# Single substitutions in a nanobody against a YceI-like protein

The starting design was a nanobody (VHH) modelled against a lipid/polyisoprenoid-binding YceI-like domain-containing protein from Flavobacteriales. All structures here were computed, and every verdict on binding is a prediction drawn from a modelled interface, not a measurement.

Target sequence: MKKIILSLFCLLTISTLKAQEYSINSEKSIVEFNYVSEDAVGTINGVKGTIKFDPSDLSKSYFEGRANISTINTGNKTRDAHLNAPDYFDTEKYPEIIFKSESLSLVNEEYVMKGKMTIKDISNDEEITFKFDKGVFLGKCVVYSNDYKIKTQKNRDDSKILIKISVPIL

Starting nanobody: EVQLVESGGGVVQPGGSLRLSCVASRITISDDTMAWYRQTPGNQRDWLATITDGGSTDYADSVKGRFTVSRDNAKNTVYLQMNSLRPEDTALYYCRDEWFGYWGQGTLVTVSS

Computed backbone of the complex, before any changes:
């Protein structure tokens, strides 16, 4: 009885070495956005990727996220068709938005990750602030469609897109 | 459709109370700072109260001590409890998601003697 309990305790300690790798619940993941100047609010579903998160040593952490743009839904059928078209996201050729983290830091109880975001064939440095709470990674970021040459605006500030990302783990 | 829907407005006598609700659909508000505003005809919307995702609150001087903002994240809802209502509180009341900048359609509060 005591030897069985001790063996089970040792197996539990070994398994915790992998607890920092997370499996994404793609089905329940969601990207919410607002293209502010256009008042175009919508969603993208089905985030896939890799999460390695070590809060005790952020240098060992790595986030990769891929969002399937073909699921974009703004509640407006004409706008959704335009967003999928070649002069916007061109989703037949570029089906995913991709983010790959390069560094993480902790600022005022929020994590800040810097990395490369790729939309179509253009990659830019972007910053995502996130929290991990109750089994959900919740991220917020601001991007500008001008930086990706998607429906460019005269002023860059008019191309602002506010983004919130919800990634539950399995 | 993405919507913030205010409800609970109505007609009340001075000194009365109302509880407003704001329910979000197709966006999650539990992680966002939320605010209440009001508007009278011909005027800009006036800020009344803010509640952060962590539950910290702040109020305009005109309503401090009479109004209380709260949230129920499981219901994707924010509330405004309005006590000691005055005729000058008559307005169209809006909630706002402060991350996305989205407004509701408003709910009318009328305080008449």
């Amino acid at each position: 009885m005591k030897k069985i309990i001790l063996s089970l305790f040792c197996l539990l300690t070994i398994s915790t070495l992998k607890a920092q790798e997370y499996s994404i619940n793609s089905e329940k993941s969601i990207v919410e956005f607002n293209y502010v100047s256009e008042d175009a609010v919508g969603t993208i579903n089905g985030v896939k990727g890799t999460i390695k998160f070590d809060p005790s040593d952020l240098s060992k952490s790595y986030f990769e996220g891929r969002a399937n743009i073909s699921t974009i839904n703004t509640g407006n059928k004409t706008r959704d068709a335009h967003l999928n078209a070649p002069d916007y996201f061109d989703t037949e050729k570029y089906p995913e938005i991709i983010f790959k983290s390069e560094s993480l830091s902790l600022v005022n109880e929020e994590y800040v990750m810097k990395g490369k975001m790729t939309i179509k064939d253009i990659s830019n440095d972007e910053e995502i602030t996130f929290k991990f709470d109750k089994g959900v990674f919740l991220g917020k970021c601001v991007v500008y469609s001008n930086d990706y040459k998607i429906k460019t605006q005269k002023n860059r500030d008019d191309s602002k897109i506010l983004i919130k990302i919800s990634v539950p783990i399995l | 459709e993405v919507q913030l829907v205010e409800s609970g407005g109505g007609v009340v006598q001075p000194g009365g109370s109302l509880r407003l609700s704001c329910v979000a659909s197709r966006i999650t508000i539990s992680d966002d700072t939320m605010a209440w505003y009001r508007q009278t005809p011909g005027n800009q919307r006036d800020w009344l109260a803010t509640i952060t995702d962590g539950g910290s609150t702040d109020y305009a001087d005109s309503v401090k001590g009479r109004f209380t903002v709260s949230r129920d994240n499981a219901k994707n809802t924010v509330y405004l409890q309005m006590n000691s209502l005055r005729p000058e509180d008559t307005a169209l009341y809006y909630c706002r998601d402060e991350w996305f900048g989205y407004w509701g359609q408003g709910t009318l509060v009328t305080v008449s003697s």

Residues are numbered sequentially along each chain, without an antibody numbering scheme.

The nanobody sat mainly on the target's β-strands. In CDR3, Trp99 and Phe100 lay side by side across them, while Tyr102 joined framework Val2 against target Val41. Thr28 and Asp31 of CDR1 hydrogen-bonded through their backbone, and Asp32 and Asp53 paired with target lysines. Each trial made one substitution in the baseline, the best design up to that point.

## Trial 1: Trp99 to Lys

Binder Trp99 rested on target Lys140, Cys141, Val142, Leu162 and Ile163, and hydrogen-bonded to the Ile163 backbone. The lysine variant scored far below the baseline and could not be placed reliably. A flexible cation was probably a poor replacement for a broad ring, especially among the target's own lysines.

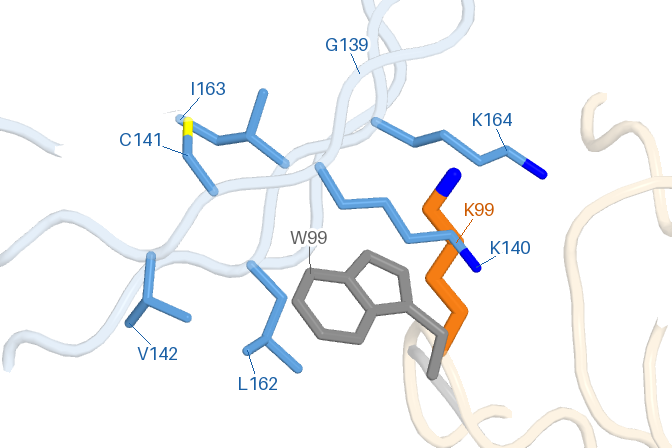
Trp99 to Lys, overlaid on the earlier pose near Lys140, Val142 and Ile163, with the old side chain gray, the new one orange and target residues blue. The close-ups each come from a single predicted structure, whose polar contacts are dashed; the text counts only contacts that most of the models share.

## Trial 2: Asp31 to Phe

In CDR1, Asp31 touched target Leu138 and made a backbone hydrogen bond to Lys140. Phenylalanine scored above the baseline and was carried forward. It kept those contacts and spread over target Thr129, Phe130, Lys131, Gly139 and Lys140, while binder Trp99 reached Lys164. The aspartate had formed no salt bridge, so its charge was probably a small price for covering leucine and the nonpolar stems of lysines.

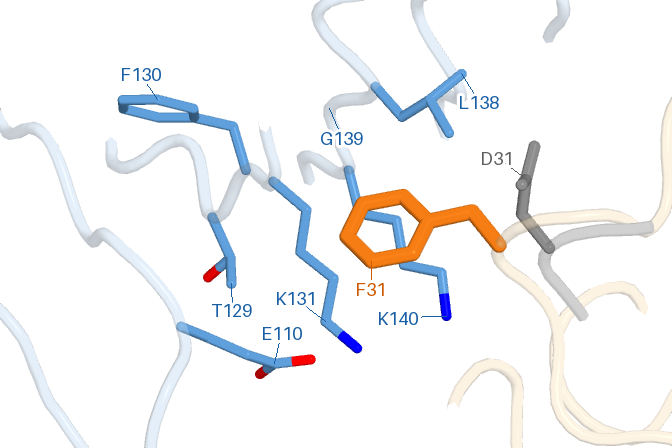
Asp31 to Phe, with target Thr129, Phe130, Lys131, Leu138 and Lys140.

## Trial 3: Asp53 to Phe

Asp53, in CDR2, formed a salt bridge with target Lys131 but also lay near the like-charged Glu110. The substitution scored far below the baseline. The ring settled against target Glu110, Lys131 and Leu138, yet the lost ion pair apparently outweighed both this packing and any relief of repulsion.

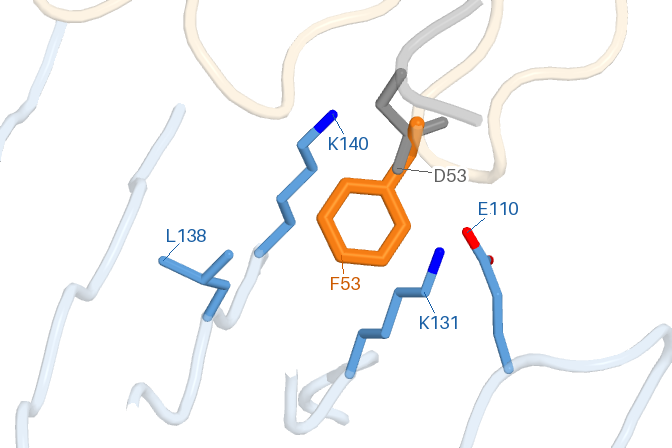
Asp53 to Phe, beside target Glu110, Lys131 and Leu138.

## Trial 4: Asp32 to Leu

Binder Asp32 made salt bridges to both Lys140 and Lys164 of the target. With leucine, the design scored far below the baseline, and no dependable pose emerged. Leucine is close to aspartate in size but uncharged, so it presumably left two neighbouring cations without their shared partner.

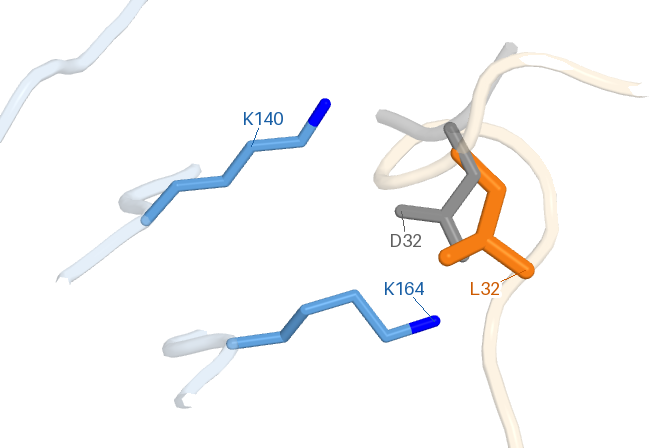
Asp32 to Leu, superimposed on the earlier pose with target Lys140 and Lys164.

## Trial 5: Tyr102 to Ile

At the end of CDR3, Tyr102 leaned on target Val41. The isoleucine variant scored far above the baseline and replaced it. Ile102 only grazed target Asn34 and Val41, but other binder residues gained contacts: Gln3 met Val41, Thr28 added a hydrogen bond to Lys164, and Trp99 touched Cys141 while leaving Lys164. The smaller side chain may have let the nanobody seat better, though the contacts do not fully explain so large a gain.

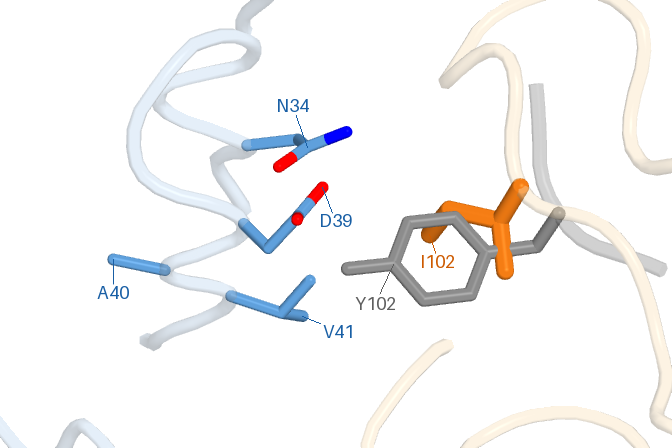
Tyr102 to Ile, near target Asn34, Asp39 and Val41.

## Trial 6: Phe100 to Thr

Binder Phe100 covered target Glu32, Phe33, Asn34, Leu162 and Lys164, and its backbone hydrogen-bonded to Asn34. Threonine scored far below the baseline, leaving the pose uncertain. Its short, partly polar side chain probably could not span the two strands as the ring had.

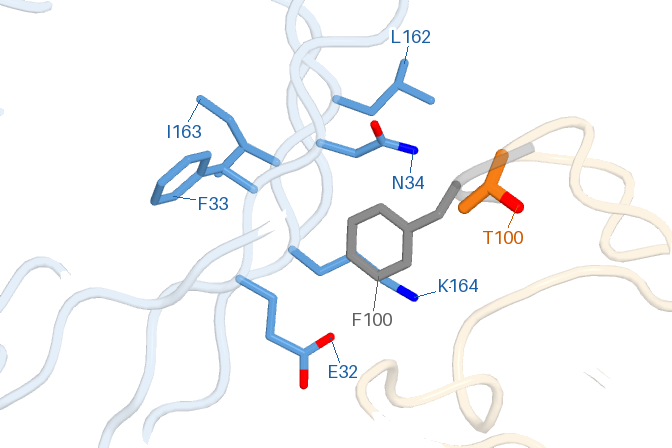
Phe100 to Thr, with target Glu32, Asn34, Leu162 and Lys164.

## Trial 7: Ile27 to Arg

Ile27 of CDR1 only brushed target Glu32 and Val41. Arginine here scored below the baseline. It formed a salt bridge with Glu32, and binder Thr28 and Phe31 gained some packing. However, Thr28 lost its hydrogen bonds to that same glutamate, and binder Gln3 left Val41. The new ion pair seems to have cost more than it supplied.

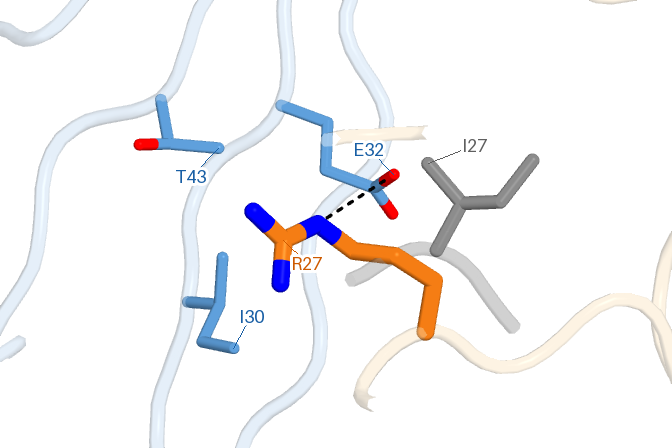
Ile27 to Arg, with the old binder laid onto the new pose near target Ile30, Glu32 and Thr43.

## Trial 8: Phe100 to Val

The binder ring lying between target Asn34 and Leu162 was next exchanged for valine. This variant also scored far below the baseline and gave no trustworthy pose. Valine resembles threonine without the hydroxyl, which suggests that a short, branched side chain was inadequate whatever its polarity.

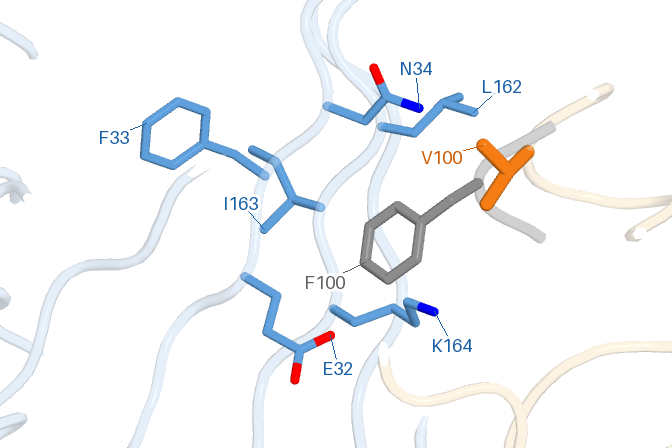
Phe100 to Val, among target Phe33, Asn34 and Leu162.

## Trial 9: Phe100 to Leu

Leucine then took over Phe100's place on target Glu32, Phe33, Asn34, Leu162 and Lys164. It scored below the baseline, though less severely than valine. It retained the backbone hydrogen bond and packed against Glu32, Leu162 and Lys164, but no longer against Phe33 or Asn34. Binder Thr28 also lost hydrogen bonds to Glu32 and Lys164. A longer aliphatic group appeared to do only part of the ring's work.

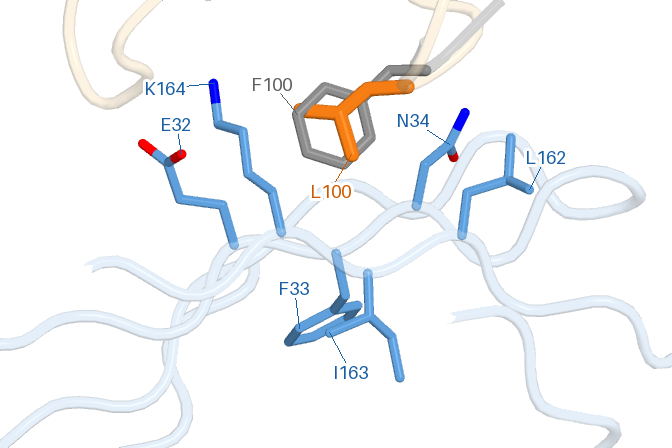
Phe100 to Leu, with target Glu32, Phe33, Leu162 and Lys164.

## Trial 10: Arg26 to Ser

Binder Arg26 hydrogen-bonded to the backbone of target Val41 and Thr74. The serine variant scored below the baseline. Both bonds disappeared, and Ser26 made only glancing contact with target Glu32 and Thr43. Binder Val2 and Ile27 gained packing, but Gln3 left Val41 and Thr28 lost a hydrogen bond to Lys164. Serine was probably too short to reach arginine's partners.

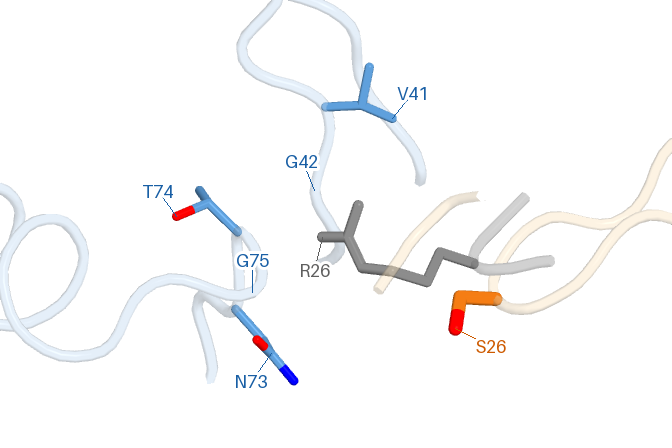
Arg26 to Ser, near target Val41, Asn73 and Thr74.

## Trial 11: Arg26 to Gln

Glutamine offered a longer, neutral alternative to the arginine linking target Val41 and Thr74. It too scored below the baseline. Like serine, it made neither bond and merely skimmed target Glu32 and Thr43, while binder Val2 replaced Gln3 on Val41. The bridge likely required arginine's full reach and multiple hydrogen-bond donors.

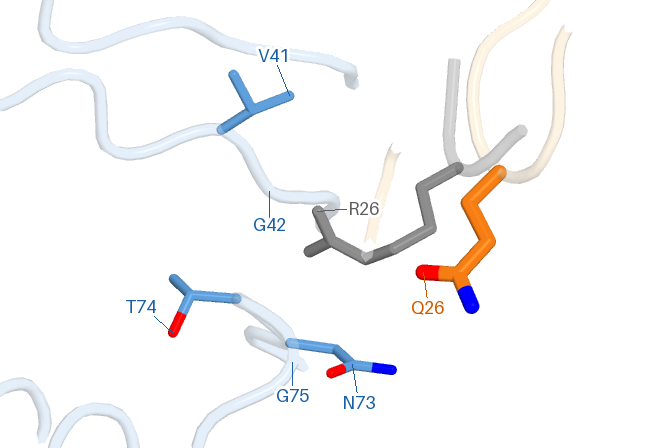
Arg26 to Gln, beside target Val41, Gly42 and Thr74.

## Trial 12: Trp99 to Ile

Trp99, lying across the target's Lys140 and Ile163 strands, was changed to isoleucine. The result scored far below the baseline. Ile99 touched only target Lys164, and the hydrogen bond to Ile163 was gone. Binder Thr28 and Phe31 each lost a hydrogen bond, and a new salt bridge from binder Asp97 to Lys164 did not compensate. Together with the lysine result, this suggests a need for indole's flat face and ring NH.

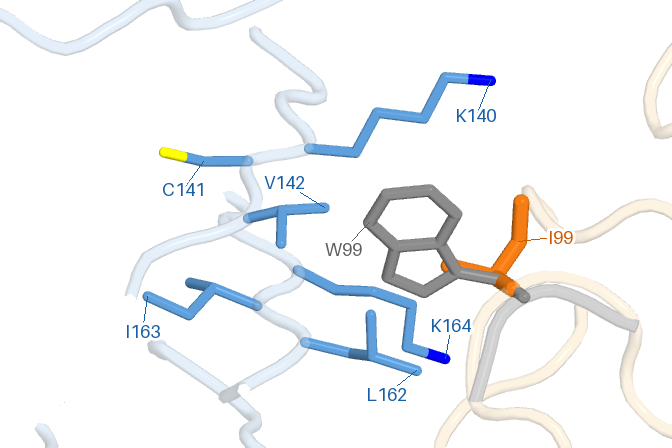
Trp99 to Ile, with target Cys141, Val142, Ile163 and Lys164.

## Trial 13: Gly101 to Glu

Gly101 in CDR3 had no lasting contact with the target. Glutamate scored above the baseline and was kept. It formed a salt bridge with target Lys160 and lay against Leu162, while binder Ile102 now packed against Asn34. The likely benefit was pairing another lysine without giving up an existing contact.

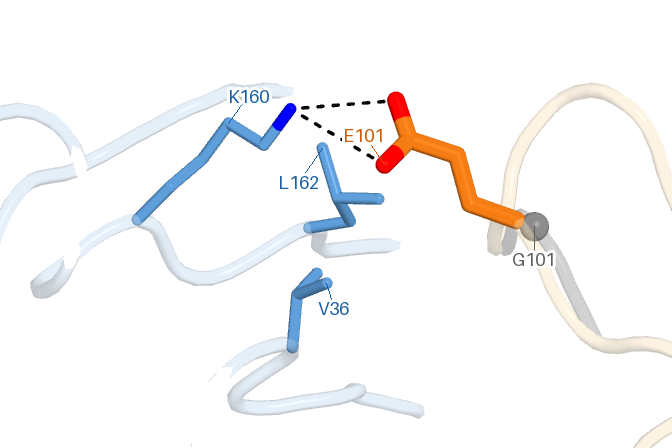
Gly101 to Glu, near target Val36, Lys160 and Leu162.

## Trial 14: Phe100 to Tyr

This substitution added a hydroxyl to the ring covering target Glu32 through Asn34, Leu162 and Lys164. The variant scored about level with the baseline, so phenylalanine stayed. Tyr100 preserved all the ring's contacts and added a hydrogen bond to Glu32, and binder Phe31 touched Phe130. The extra bond may only have repaid the cost of removing water from the partners.

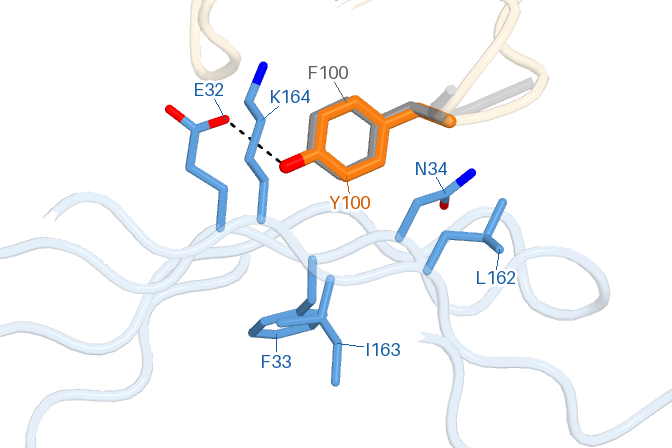
Phe100 to Tyr, with target Glu32, Asn34 and Lys164.

## Trial 15: Phe100 to Gln

Glutamine replaced the same ring, between target Asn34 and Leu162, with a flexible amide. It scored far below the baseline. Only its backbone hydrogen bond to Asn34 survived, and binder Trp99 lost its hold on Cys141 and Ile163. The ring at position 100 therefore seemed to support its neighbour as well as covering the target.

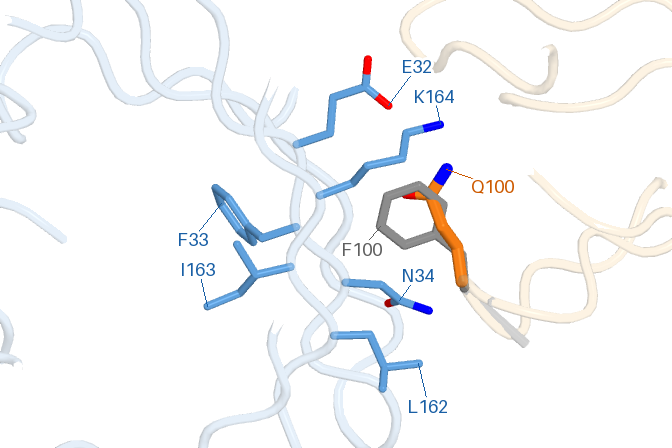
Phe100 to Gln, among target Asn34, Leu162 and Ile163.

## The final design

The best design overall combined Asp31 to Phe, Tyr102 to Ile and Gly101 to Glu. It scored far above the start, with a confidently predicted interface.

Final nanobody: EVQLVESGGGVVQPGGSLRLSCVASRITISFDTMAWYRQTPGNQRDWLATITDGGSTDYADSVKGRFTVSRDNAKNTVYLQMNSLRPEDTALYYCRDEWFEIWGQGTLVTVSS

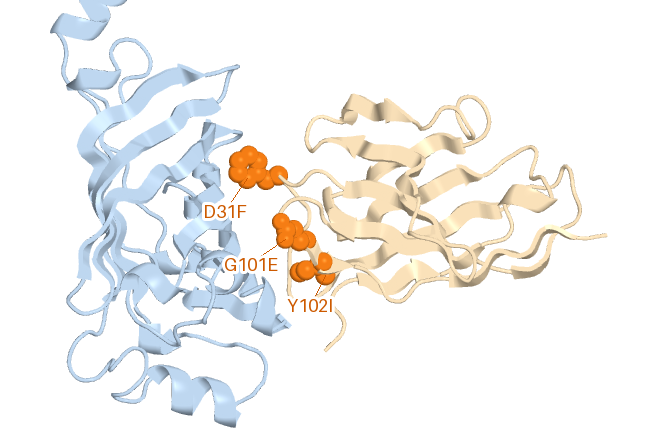
The final complex, with the target pale blue, the binder pale orange and the side chains changed from the start as orange spheres.

## What the target wants from a binder

The predictions favor an aromatic core on the target's strands: tryptophan at binder position 99, bonded to the Ile163 backbone, and phenylalanine or tyrosine at 100. They also favor phenylalanine at 31, over target Leu138, and isoleucine over tyrosine at 102.

Around this core, they favor acids facing the target's lysines: binder Asp32 for Lys140 and Lys164, Asp53 for Lys131, and Glu101 for Lys160. Binder Arg26 is preferred for linking the backbone of target Val41 and Thr74.

The changes to avoid, by these predictions, are non-aromatic residues at 99 or 100, hydrophobic replacements for salt-bridged aspartates, shorter polar residues at 26, and an arginine at 27 that disturbs Thr28's hydrogen bonds to target Glu32.